Researcher: The target is a bacterial VOC family protein, and the site is a patch of strands and adjoining loops.

Target sequence: MADSPLTGIAHIGLRVFELARSRAFYDQLGFEFIMGPVGPEPIALLRHPAGIELNLILNGISGDAGNMLMDAVDKHAGYTHVAFEVRDMAQTQEMLRTAGIAVTEGPIDFPGGARALFIRDPDRNVVELNQPAT

Starting minibinder: SEEREANKARVYELGQEAADIGREIYDNGFDEELFDELLRKYDEAEALMDPDDPTQRTIMVVLLDWIDYFESQ

The two are predicted to dock like this:
Amino acid sequence: MADSPLTGIAHIGLRVFELARSRAFYDQLGFEFIMGPVGPEPIALLRHPAGIELNLILNGISGDAGNMLMDAVDKHAGYTHVAFEVRDMAQTQEMLRTAGIAVTEGPIDFPGGARALFIRDPDRNVVELNQPAT
Amino acid sequence: SEEREANKARVYELGQEAADIGREIYDNGFDEELFDELLRKYDEAEALMDPDDPTQRTIMVVLLDWIDYFESQ
Repeated sequence: MADSPLTGIAHIGLRVFELARSRAFYDQLGFEFIMGPVGPEPIALLRHPAGIELNLILNGISGDAGNMLMDAVDKHAGYTHVAFEVRDMAQTQEMLRTAGIAVTEGPIDFPGGARALFIRDPDRNVVELNQPAT
Repeated sequence: SEEREANKARVYELGQEAADIGREIYDNGFDEELFDELLRKYDEAEALMDPDDPTQRTIMVVLLDWIDYFESQ
């Protein structure tokens, strides 16, 4: 562990069905649109002031084809969600309420004092909002 | 500063304009005048960008990758 060259997360790549609605959703979470579409995929770049970089990958099929990982009855291998840290669960719930974003699970209290809730983006990808234990 | 914020805004603008030109070339075929314009916007953005800002660095890397893509074809 002491010699690991890893120093952090550079960005998250997320394939989405449509730029406009996904951009609007992540804007409600505080992400800023930076640039795009760009490159041969193409992608759009978003960045949160907390230092989170999100690449929306725009070469996916339409939303009518479904979200293979999230919609399937069978549990397939893959990254199931992303978890963003939040400073305050009550503030988080008010932000979601104001934005009209439904909480799909939680808040859940974990042993040790962390709290989390779960939401879905427009393509049904799972986003966890996690207040670490103080 | 007002100058640092104005430069940042200009870098974002140049980045999006260059990305749009690249998209046009990709979709409609190589055009030497358009590619030269893309390069000029890249050069202007490079001159203005704040090298300590990770977002502006990412913009420049992504634009350079776009340029390299076209030069490798």

How do they meet?

Modeller: The structures and effects on binding are all computed predictions, not measurements. The binder's first and third helices cover target I34, M35, V38 and P40, while binder Q16 and R23 hydrogen-bond to the backbone of target G36 and G39.

Researcher: Does V62L favour binding or disfavour it?

Modeller: Favours it, in the prediction. On the third helix, leucine keeps valine's contacts with target M35 and V38 and adds I43 and L45, probably filling this hydrophobic patch better. Binder T58 also gains a hydrogen bond to target E53. This variant becomes the baseline.

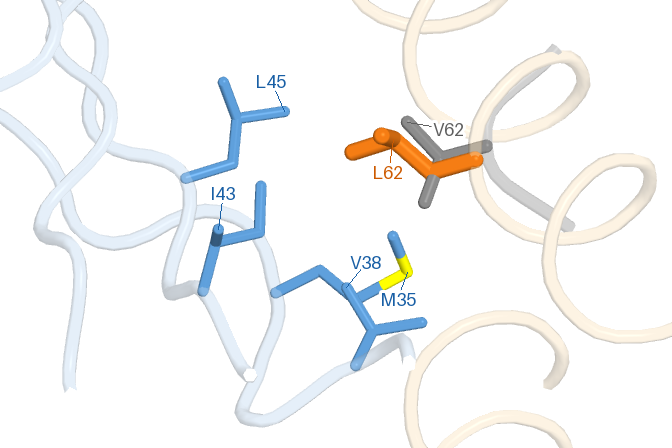
V62L beside target M35, V38, I43 and L45, with the old side chain gray, the new one orange and target residues blue. These views use one predicted model apiece and draw its polar contacts as dashes; the discussion ignores those that don't recur across predictions.

Researcher: What's the binding verdict on A19V?

Modeller: Unfavourable: weaker predicted binding. This first-helix position adds target G36 to its contacts with M35 and V38, but binder T58 loses its bond to target E53, and binder W66 leaves target P40. The branched side chain may nudge the binder out of place.

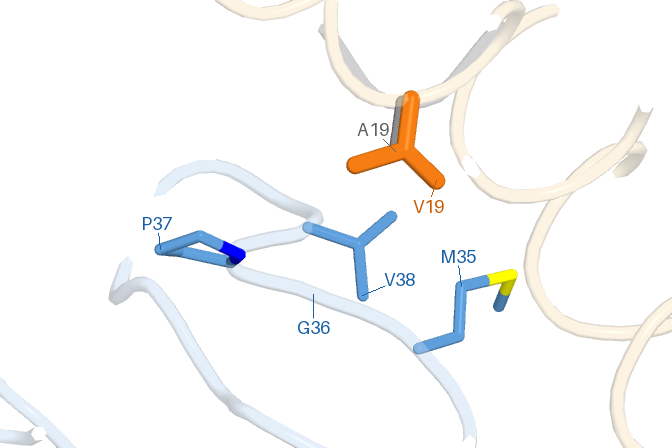
A19V beside target M35, G36, P37 and V38.

Researcher: Is A19L+L39I an improvement or a regression?

Modeller: A large predicted regression. Binder A19 rests against target M35 and V38, while L39, on the second helix, has no lasting target contact. The variant cannot be placed reliably. Crowding at 19 is plausible, though neither replacement is isolated.

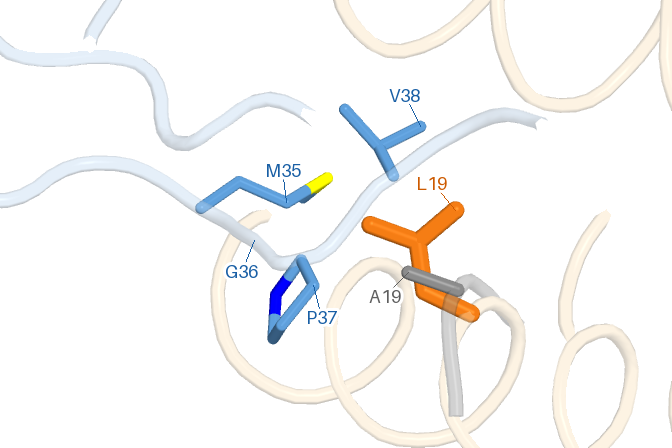
A19L beside target M35, G36, P37 and V38.

Researcher: Imagine the baseline with only R23Y+L62M. How would its affinity compare?

Modeller: Lower, by prediction. On the first helix, arginine bonds to the backbone of target G39 and touches P42. Tyrosine lies against P37, V38 and G39, bonding to the backbone of the last two. Methionine keeps leucine's partners. These contacts don't explain the decline.

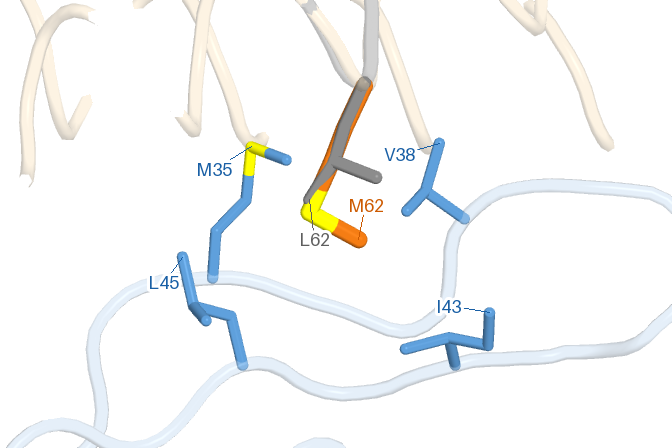
L62M beside target M35, V38, I43 and L45.

Researcher: Does G15V help binding or hinder it?

Modeller: It is predicted to hinder it. Glycine, on the first helix, only grazes target M35. Valine presses against it, but binder T58 loses target L45 and E53, and binder I59 loses target I34. The added bulk may lever the third helix away.

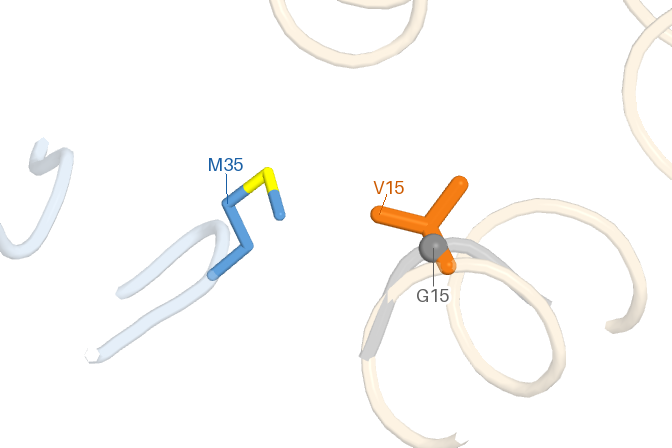
G15V beside target M35.

Researcher: What's the verdict on A18G+T58S?

Modeller: Favourable: stronger predicted binding, and both replacements join the baseline. Binder position 18 has no consistent target contact either way. On the third helix, serine keeps threonine's contact with target L45 and hydrogen bond to E53, but no longer packs against E53. That doesn't explain the gain, and neither replacement can take sole credit.

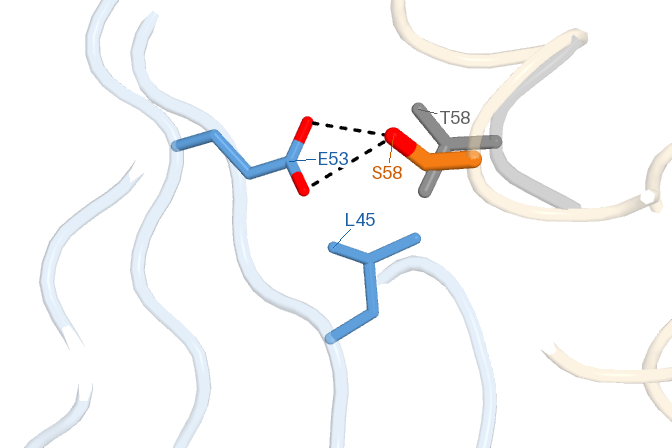
T58S beside target L45 and E53.

Researcher: Is G15F+R23M a step forward or back?

Modeller: A long step back in predicted binding, with no dependable placement on the target. Methionine cannot make arginine's side-chain bond to target G39, and phenylalanine puts a ring where glycine just brushes target M35. Either or both could be responsible.

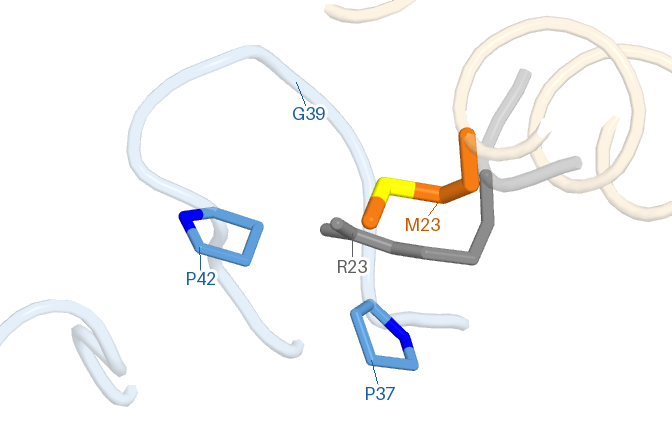
R23M beside target P37, G39 and P42.

Researcher: Suppose the only difference is A19M. How does affinity compare?

Modeller: Expected affinity is far lower. Alanine sits against target V38, whereas methionine yields no reliable bound arrangement. Together with the valine and leucine variants, this suggests room for only a small side chain.

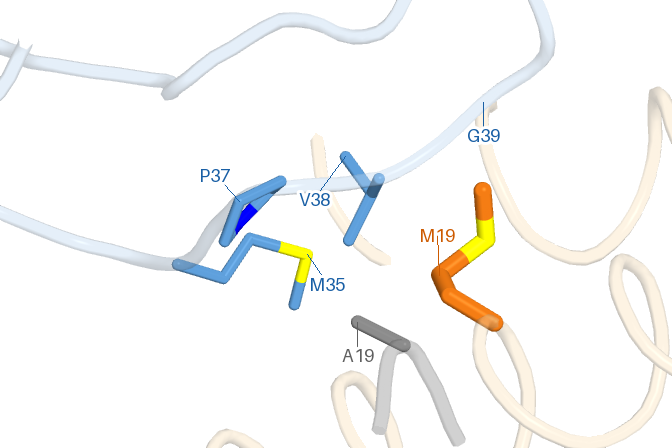
A19M beside target M35, P37, V38 and G39.

Researcher: Does L64K favour binding or disfavour it?

Modeller: Favours it, as modelled, so it joins the baseline. Neither residue at this third-helix position keeps contact with the target, so contacts offer no explanation. Lysine may simply suit a solvent-facing position better than leucine.

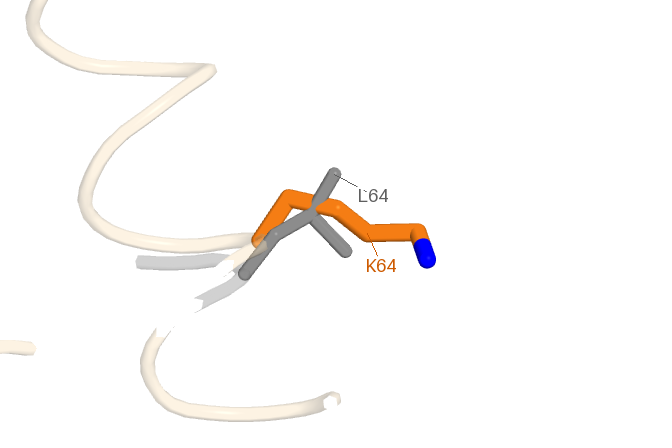
L64K, with no target residue near enough to draw.

Researcher: What's the call on Q16G?

Modeller: Unfavourable: weaker computed binding. Glutamine reaches from the first helix to bond with the backbone of target G36. Glycine loses that link, adds no steady contact, and may also loosen the helix.

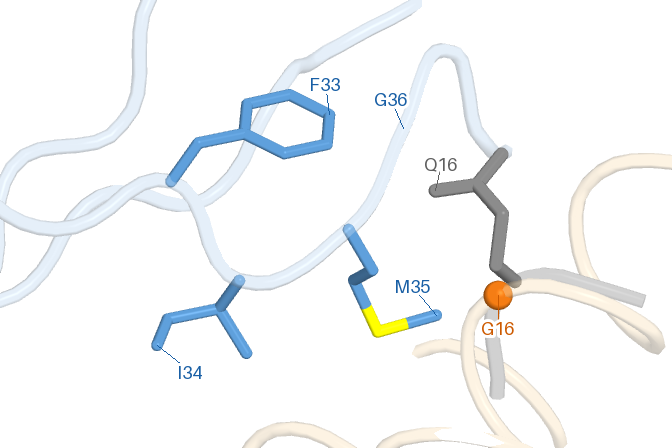
Q16G beside target F33, I34, M35 and G36.

Researcher: Is R23L+L62A an improvement or a regression over the baseline?

Modeller: A large regression in predicted binding. Leucine at 23 gives up the bond to target G39 and finds no lasting partner. Alanine at 62 keeps target M35 and V38 but loses I43 and L45. Both losses probably matter, though their shares are unknown.

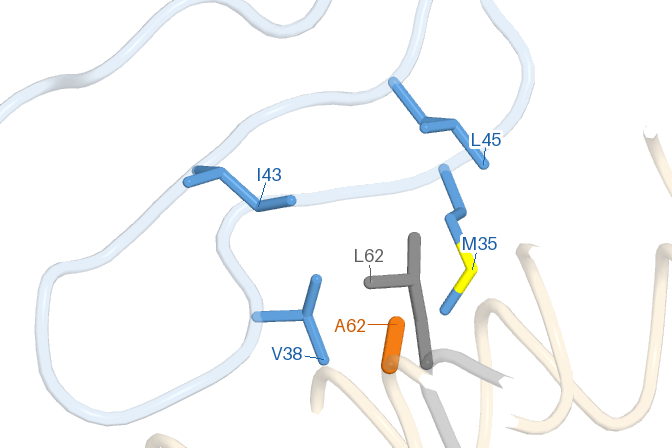
L62A beside target M35, V38, I43 and L45.

Researcher: Picture the baseline with just Q16N. What happens to affinity?

Modeller: It is predicted to fall. Asparagine carries the same amide on a shorter arm, and bonds to the backbone of target I34 instead of G36. Reach and bonding partner appear to matter here.

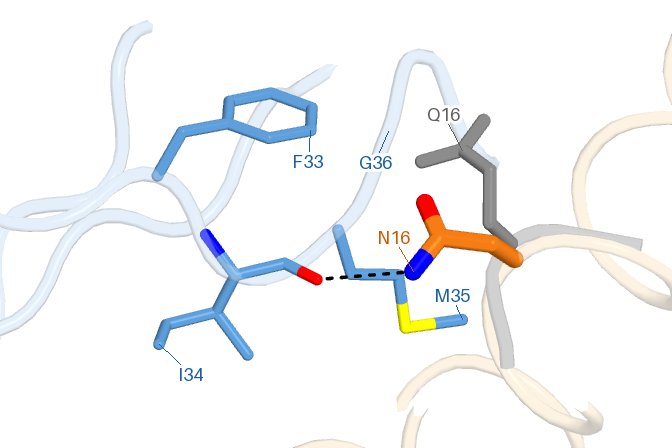
Q16N beside target F33, I34, M35 and G36.

Researcher: Does Q16R work for binding or against it?

Modeller: Against it, in the prediction. Arginine leans on target M35 but loses the bond to G36. Being long and polar seems insufficient without glutamine's geometry.

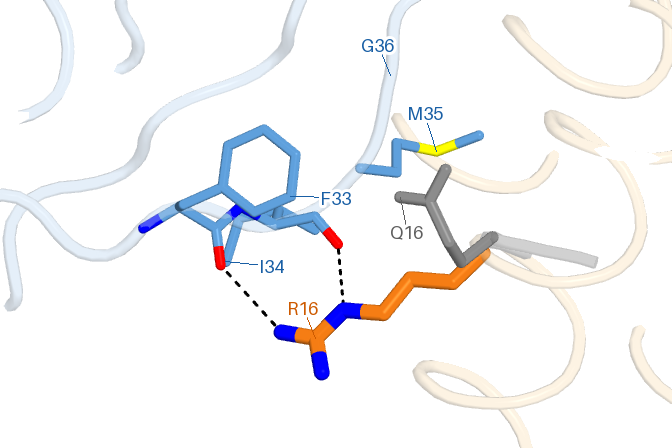
Q16R beside target F33, I34, M35 and G36.

Researcher: What's the binding verdict on Y69F?

Modeller: Indifferent: no real predicted change, so the baseline keeps tyrosine. Either ring on the third helix rests against target P40, suggesting that the hydroxyl contributes little.

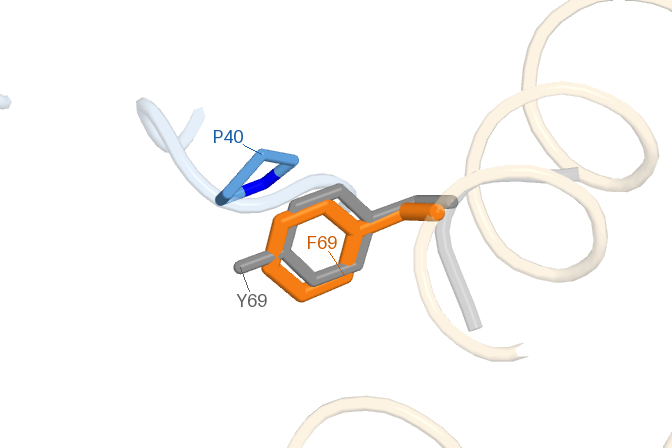
Y69F beside target P40.

Researcher: Does Y12K+Q16S improve on the baseline or fall behind it?

Modeller: It falls behind in predicted binding. On the first helix, lysine keeps tyrosine's contact with target I34, adding a salt bridge to E32 and a hydrogen bond to the F33 backbone. Serine loses the bond to target G36 and only skims I34 and M35. Given the other variants at 16, that loss may outweigh the additions, but lysine's own effect is unknown.

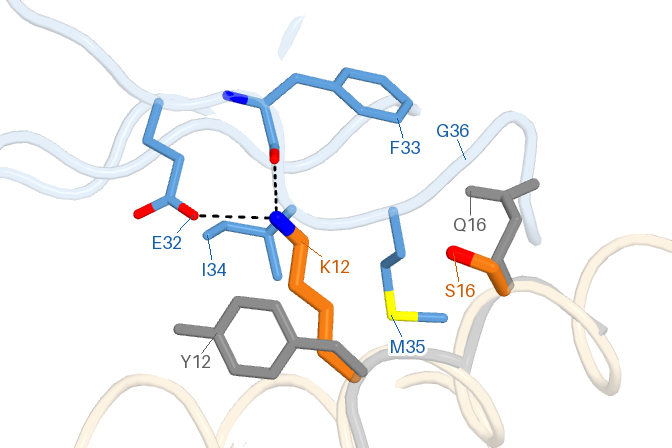
Y12K+Q16S beside target E32, F33, I34, M35 and G36.

Researcher: With I59V alone, how would affinity compare?

Modeller: Predicted affinity is roughly unchanged, and isoleucine stays. On the third helix, the shorter valine keeps target M35 but loses I34, so that particular contact seems dispensable.

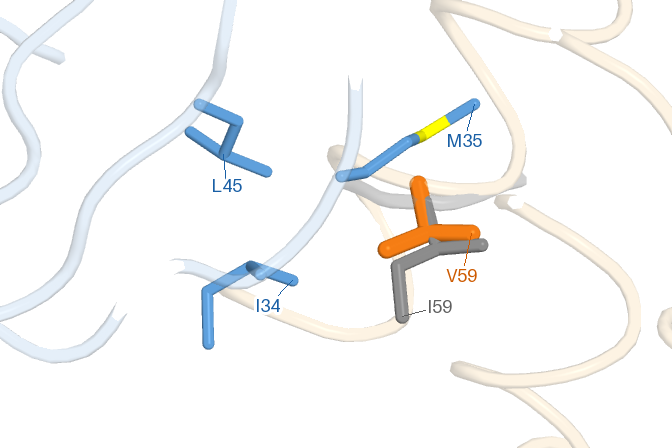
I59V beside target I34, M35 and L45.

Researcher: Which design comes out best overall?

Modeller: The one carrying A18G+T58S+V62L+L64K. It is predicted to bind far better than the start, and its interface is modelled with confidence.

Its sequence: SEEREANKARVYELGQEGADIGREIYDNGFDEELFDELLRKYDEAEALMDPDDPTQRSIMVLLKDWIDYFESQ

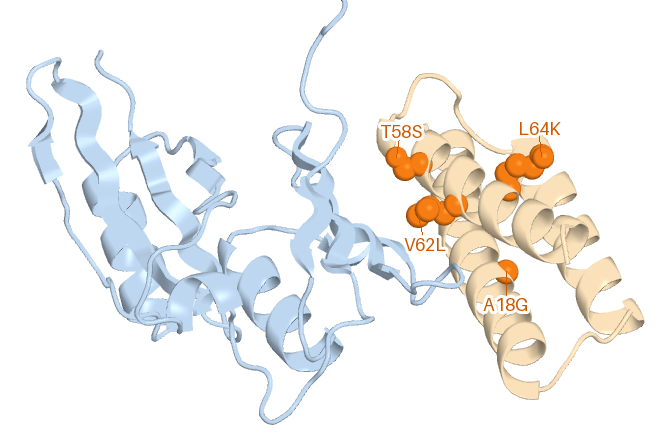
The final complex, with the target pale blue, the binder pale orange and side chains that differ from the start as orange spheres.

Researcher: What does this target want from a binder?

Modeller: The predictions favour hydrophobic packing from the third helix, with leucine at 62 spanning target M35, V38, I43 and L45. Binder 59 accepts isoleucine or valine against target M35, and 69 accepts tyrosine or phenylalanine against target P40. Binder Y26, T55, L63 and W66 also line the interface, though no variant tests them.

On the first helix, they favour glutamine at 16, bonded to the backbone of target G36. Arginine at 23, bonded to target G39, looks worth keeping, although it is only ever replaced alongside another residue. Serine at 58, bonded to target E53, is favoured together with glycine at 18, and so is lysine at 64, outside the interface.

They argue against adding bulk at binder 15 or 19, and against trading the bonds to the target's loop backbone for new contacts.